Designing a minibinder for a GRAM domain-containing protein from Weeksellaceae

Target sequence: MENFHTQSGGLILGAIRMTSPLAQIVIREDSLIINHSLFFKLVFTSEDIIDIIPNYDFFEKGVVIKHNKSKYNSKIIFRTFKPDKLIEEIKKTGFF

Starting binder sequence: VSEEEKKLLEDIFYFILDLQINRFKDYIDKERKKGNPKADKIQKAFEELIDKADKDFDKFIDSL

Predicted structure:
Amino acid sequence: MENFHTQSGGLILGAIRMTSPLAQIVIREDSLIINHSLFFKLVFTSEDIIDIIPNYDFFEKGVVIKHNKSKYNSKIIFRTFKPDKLIEEIKKTGFF
Amino acid sequence: VSEEEKKLLEDIFYFILDLQINRFKDYIDKERKKGNPKADKIQKAFEELIDKADKDFDKFIDSL
């Protein structure tokens, strides 16, 4: 089994705010995927990523996915109370 | 306690917490629009309560 990480959380996608734990993030060495159980899947390769950074604003706390994949909304935050921990887990997978 | 059980407890806790945060956001946004001069103080107090709950939950999970 390759290194990977998965966790539940919320999501900000453009103007839409989605409640935890309805979104899931799955990070593997070669992909980062954000699933919403009812609506969609966002798929990223490392080439799609500009940066992955923490956001500590109380209502938007989480990990910002800065990307250049034009078919997706530019504002993507995977909401978690532990943004630094998620960034650490992403680094452990080798994805970024 | 198994890792599966810990994950379930985390999902339940953060779901409940996030529902309160969403409700509070609606409330505080309305209070700011009304010009409530205490809005920032109220939000800071709420943030402190939520941060404490999160830290206390971490201790609870770590004790299992």
């Amino acid at each position: 089994m390759e290194n990977f990480h998965t966790q539940s959380g919320g999501l900000i996608l453009g103007a839409i705010r989605m409640t935890s734990p309805l979104a899931q993030i799955v990070i593997r060495e070669d992909s980062l995927i954000i699933n919403h159980s009812l609506f969609f899947k966002l798929v990223f390769t490392s080439e799609d990523i500009i940066d992955i950074i923490p956001n500590y604003d109380f209502f938007e706390k989480g990990v910002v996915i800065k990307h250049n994949k034009s078919k997706y909304n530019s504002k993507i935050i995977f909401r978690t109370f532990k943004p630094d921990k998620l960034i650490e887990e992403i680094k452990k997978t080798g994805f970024f | 306690v198994s890792e599966e059980e810990k994950k379930l407890l985390e999902d339940i806790f953060y779901f409940i917490l996030d529902l309160q945060i969403n409700r509070f956001k609606d409330y505080i946004d309305k209070e700011r629009k009304k010009g409530n001069p205490k809005a920032d103080k109220i939000q800071k107090a709420f943030e402190e309560l939520i941060d404490k709950a999160d830290k206390d939950f971490d201790k609870f999970i770590d004790s299992l």

All structures and binding effects here are computational predictions, not experimental measurements.

1. Weaker or stronger: the binder with L19N+F46L+E47I? Result: Much weaker, by prediction. The binder's Phe46 rests against target Phe58, but the smaller Leu46 makes no lasting contact, and binder Ile50 loses target Phe81. Ile47 still meets Phe58, and position 19 stays marginal, so thinner hydrophobic packing is a plausible cause.

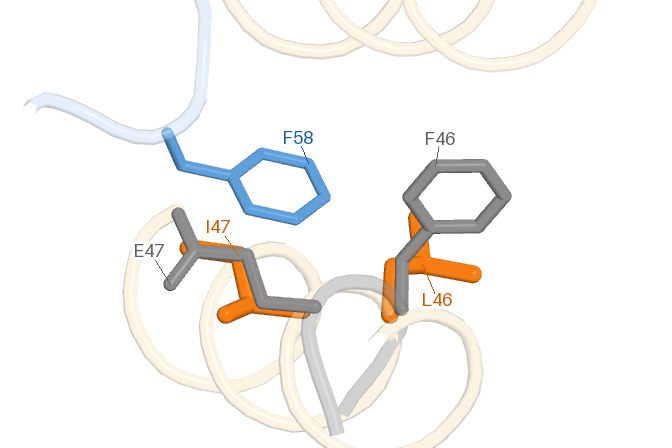
E47I and F46L beside target Phe58, with old side chains in gray, new ones in orange and target residues in blue. Dashes in these pictures mark polar contacts in a single prediction; the text goes by what most predictions agree on, which may be fewer bonds.

2. What does F15H+D18N+F46Q do to affinity for the target? Result: Leaves predicted affinity about unchanged, so the start remains the running best. Binder Asn18 gives up the salt bridge to target Arg79 but keeps a hydrogen bond to the target's Ser20 backbone. New hydrogen bonds may compensate, including those from binder His15 to target Thr19 and Ser20. Binder Gln46 still reaches target Phe58.

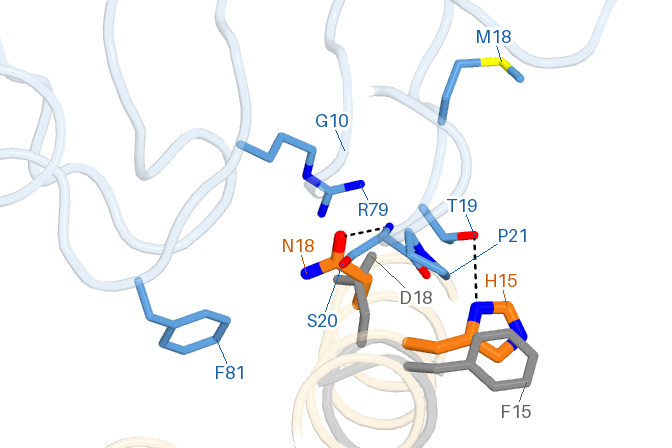
D18N and F15H near target Thr19, Ser20, Pro21 and Arg79.

3. Is the L19A+I21M+K25F variant likely to gain or lose affinity? Result: Predicted to lose a great deal. Binder Ile21 nestles among target Phe58, Phe59 and Phe81, whereas Met21 misses Phe59. Binder Phe25 touches Phe59 as lysine does, and position 19 remains peripheral. Branched isoleucine may fit this aromatic patch better, though the mutations are not separated.

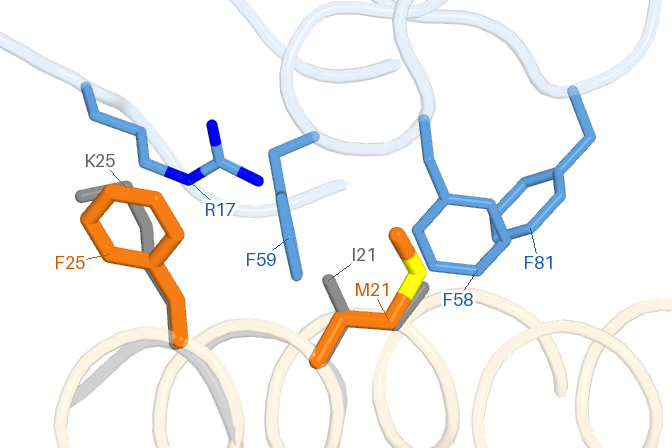
I21M and K25F with target Arg17, Phe58, Phe59 and Phe81.

4. Weaker or stronger: the binder with I12G+D18M? Result: Predicted to be weaker. Binder Met18 lies against target Thr19, Ser20, Arg79 and Phe81 but lacks aspartate's salt bridge and backbone hydrogen bond. Position 12 makes no lasting contact either way, although glycine can loosen a helix.

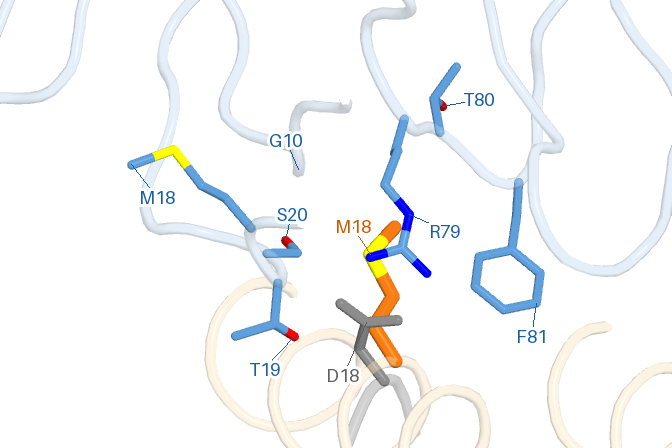
D18M among target Thr19, Ser20, Arg79 and Phe81.

5. What does N22L+F46L do to affinity? Result: Lowers it, as computed. Binder Asn22 hydrogen-bonds to target Arg17 and Thr19, while nonpolar Leu22 merely leans on Arg17. Binder Leu46 again falls short of target Phe58. Either loss could contribute.

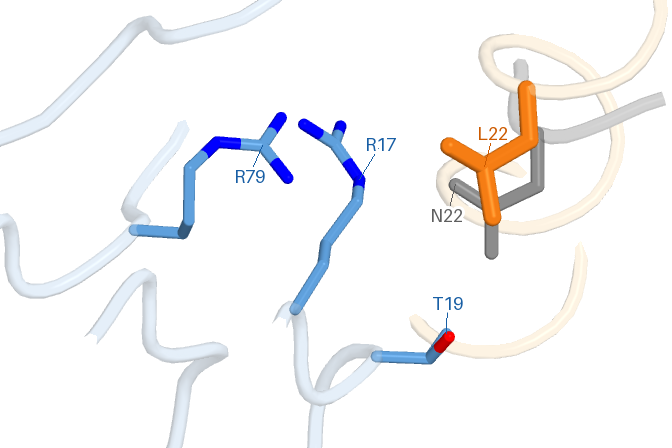
N22L beside target Arg17, Thr19 and Arg79.

6. Is the F15Y+L17E+I21T variant likely to gain or lose affinity? Result: A large loss is predicted. Binder Glu17 puts a charge against target Phe81, while binder positions 21, 50 and 54 all lose that ring. Binder Tyr15 keeps its neighbours, but Tyr14 drops its hydrogen bond to target Lys82. Phe81 seems to need nonpolar cover.

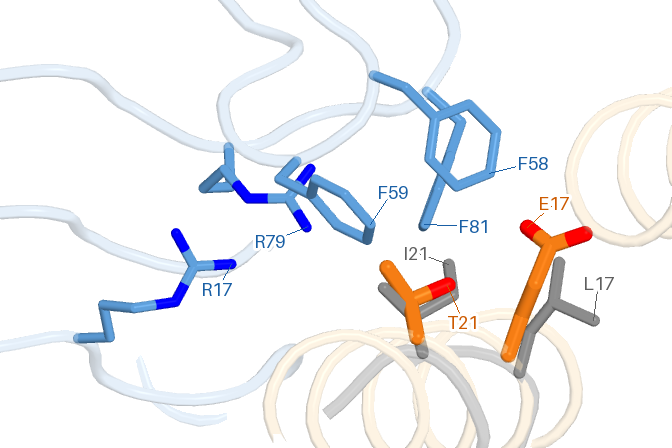
I21T and L17E with target Phe58, Phe59 and Phe81.

7. Weaker or stronger: the binder with K25L+F46I+E47Y? Result: Expected to be much weaker. In the running best, Lys25 covers target Phe59, and Phe46 and Glu47 cover target Phe58. The variant cannot be placed reliably on the target, so its contacts offer no explanation.

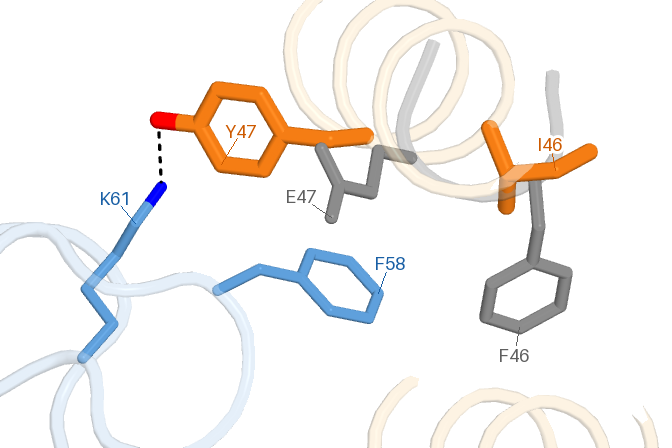
E47Y and F46I with target Phe58 and Lys61.

8. What does K25Y+D51N do to affinity? Result: Lowers predicted affinity. Binder Tyr25 preserves the contact with target Phe59, but neutral Asn51 only grazes target Lys61, with which Asp51 forms a salt bridge. Losing that pair may matter, though tyrosine could share the blame.

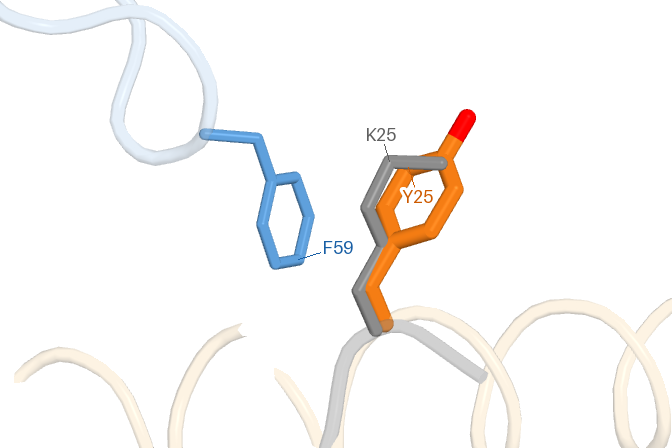
K25Y beside target Phe59.

9. Is the F15Y+D54Q variant likely to gain or lose affinity? Result: Predicted to lose affinity. Binder Gln54 stays against target Phe81 but cannot form the salt bridge to target Lys82, which also loses its hydrogen bond from binder Tyr14. Binder Tyr15 keeps target Thr19 and Pro21, making the losses at Lys82 the likelier cause.

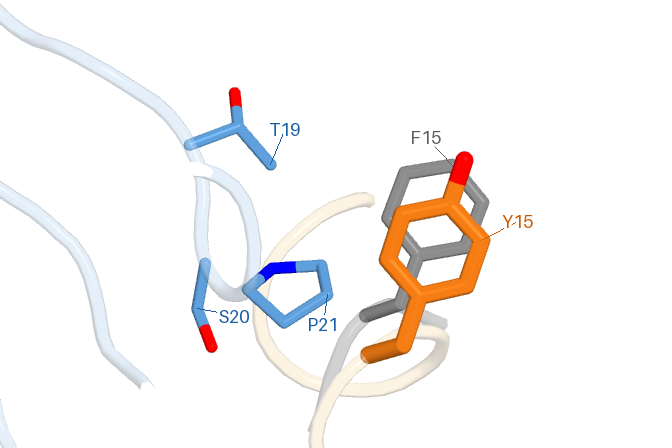
F15Y beside target Thr19, Ser20 and Pro21.

10. Weaker or stronger: the binder with F24I+I50L? Result: Much weaker, as modelled. Binder Ile24 still meets target Phe59, but Leu50 holds only target Phe58, where Ile50 spans Phe58 and Phe81. Binder Phe46 also slips off Phe58. Shape appears to matter even among hydrophobic side chains.

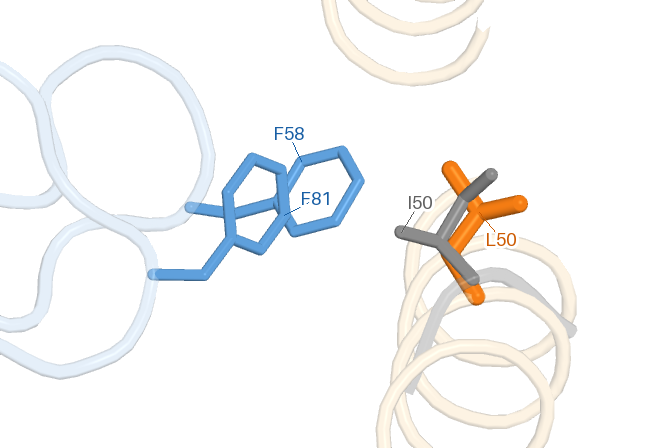
I50L with target Phe58 and Phe81.

11. What does I12G+D18M+K25R do to affinity? Result: Raises predicted affinity, and all three mutations enter the running best. Only K25R separates this variant from trial 4, so it earns the credit in this background. Binder Arg25 keeps target Phe59 and adds packing against target Arg17; flat guanidinium groups can stack, which may offset their like charges. Binder Met18 trades aspartate's polar bonds for packing against target Gly9, Arg79 and Phe81, while binder Phe15 shifts from target Pro21 to Leu22.

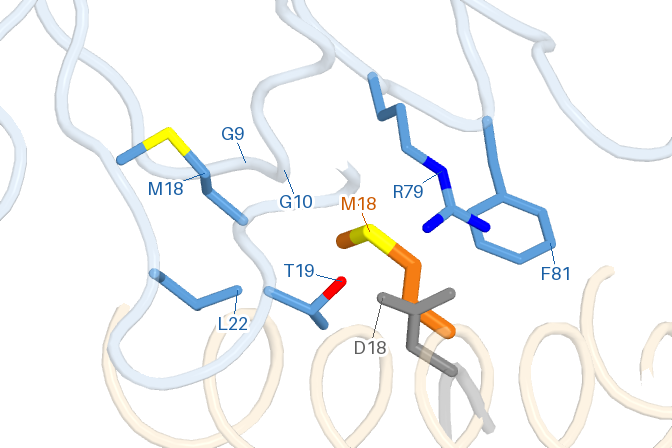
D18M among target Gly9, Arg79 and Phe81.

12. Is the I28V+D58R variant likely to gain or lose affinity? Result: Expected to lose heavily. Binder Ile28 only brushes target Phe59, but binder Asp58 forms a salt bridge with target Lys82. Reversing that charge could cause repulsion, though the variant's placement is too uncertain to confirm it.

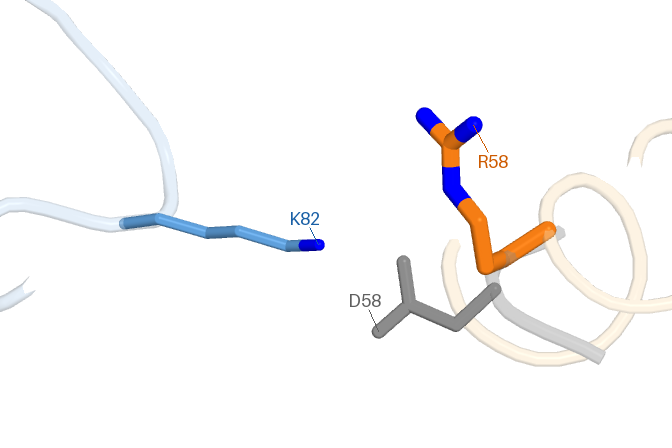
D58R with target Lys82.

13. Weaker or stronger: the binder with N22D+L49S? Result: Predicted to be stronger, and both mutations carry forward. Binder Asn22 hydrogen-bonds to target Thr19 and Arg79; Asp22 keeps the Thr19 bond and forms salt bridges with target Arg17 and Arg79. Adding charge at the same size probably explains the gain, although L49S, which makes no lasting target contact, is not tested separately.

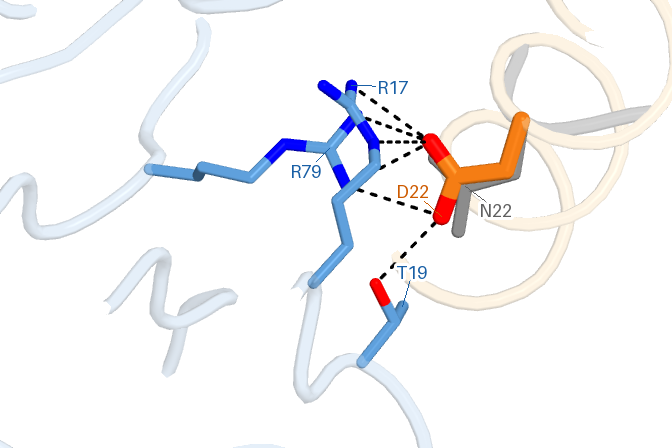
N22D beside target Arg17, Thr19 and Arg79.

14. What does D22E+E47G do to affinity? Result: Lowers it sharply, by prediction. The longer binder Glu22 retains both salt bridges but loses the hydrogen bond to target Thr19, and contacts at binder Asp11 and Phe15 rearrange. Binder Gly47 nearly lets go of target Phe58 and may destabilize the second helix. Either mutation could be responsible.

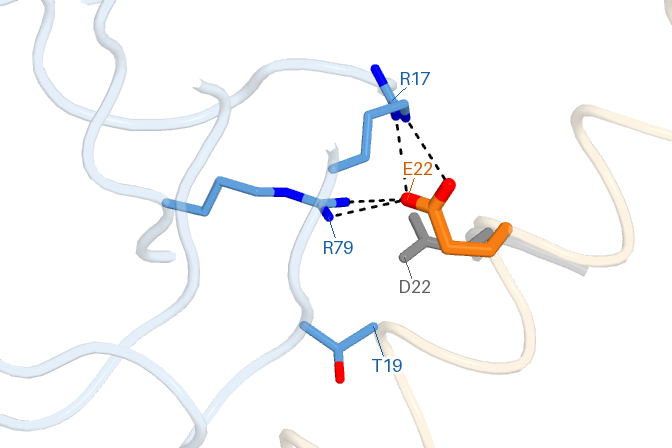
D22E beside target Arg17, Thr19 and Arg79.

15. Is the M18D+K41A variant likely to gain or lose affinity? Result: Predicted to gain affinity, becoming the running best. The restored binder Asp18 regains its salt bridge to target Arg79 and its hydrogen bond to the target's Ser20 backbone. Binder Asp11 and Phe15 return to target Pro21. These contacts suggest a reason, though helix-friendly Ala41 could help without touching the target.

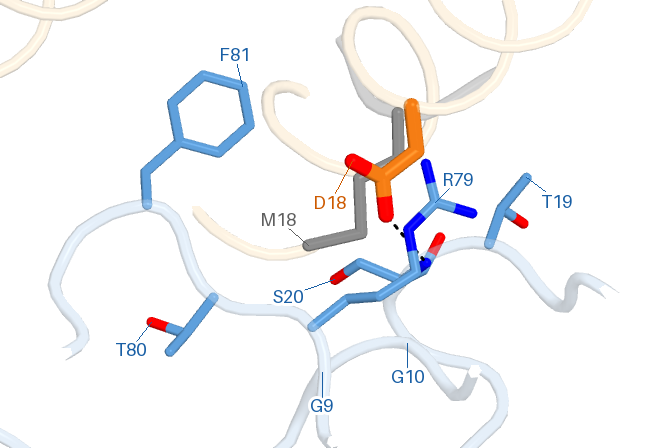
M18D among target Thr19, Ser20, Arg79 and Phe81.

16. Weaker or stronger: the binder with D22V+E47Y? Result: Computed to be much weaker. Binder Val22 touches target Arg17 but forfeits the salt bridges to it and to target Arg79. Binder Tyr47 still meets target Phe58. The missing charge is a plausible cause, even though binder Asp18 picks up a bridge to Arg17.

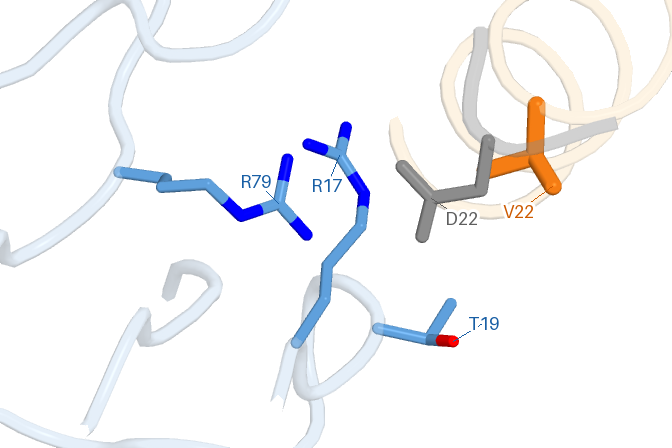
D22V beside target Arg17, Thr19 and Arg79.

17. What does F24L+E47N do to affinity? Result: Greatly lowers predicted affinity. Binder Leu24 and Asn47 keep their respective contacts with target Phe59 and Phe58, yet binder Phe46 loses Phe58. The same loss in trial 10 suggests that the Phe24 ring helps position Phe46.

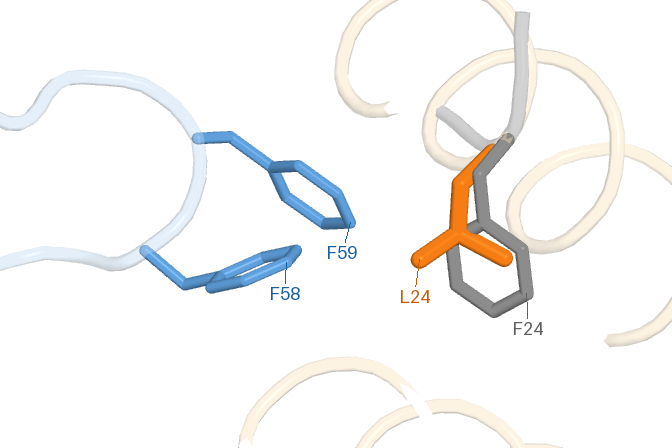
F24L with target Phe58 and Phe59.

The best design overall comes from trial 15 and carries I12G+N22D+K25R+K41A+L49S relative to the start. It is predicted to bind far better, with a confidently modelled interface.

Final binder sequence: VSEEEKKLLEDGFYFILDLQIDRFRDYIDKERKKGNPKADAIQKAFEESIDKADKDFDKFIDSL

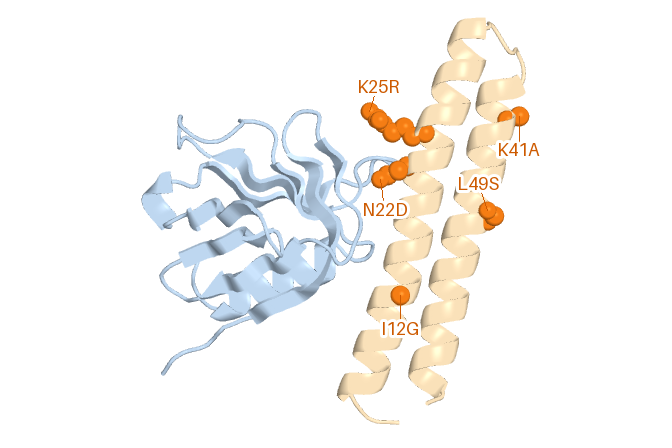
The final complex, with the target in pale blue, the binder in pale orange and side chains that differ from the start as orange spheres.

The predictions favor close-fitting hydrophobic cover for target Phe58, Phe59 and Phe81, supplied by binder Leu17, Ile21, Phe24, Phe46 and Ile50, with Glu47 alongside. They also favor short acidic side chains at binder positions 18 and 22, facing target Arg79 and Arg17, and arginine at 25, reaching target Phe59 and Arg17. Binder Asp51 pairs with target Lys61, while binder Tyr14, Asp54 and Asp58 engage target Lys82.

The predictions disfavor polar replacements at binder positions 17 and 21, smaller aliphatic residues at 24 and 46, nonpolar residues at 22, and removing the acids that face the target's lysines. Every variant that replaces Glu47 also fares much worse. Because the mutations come in groups, most of these single-position preferences remain inferences.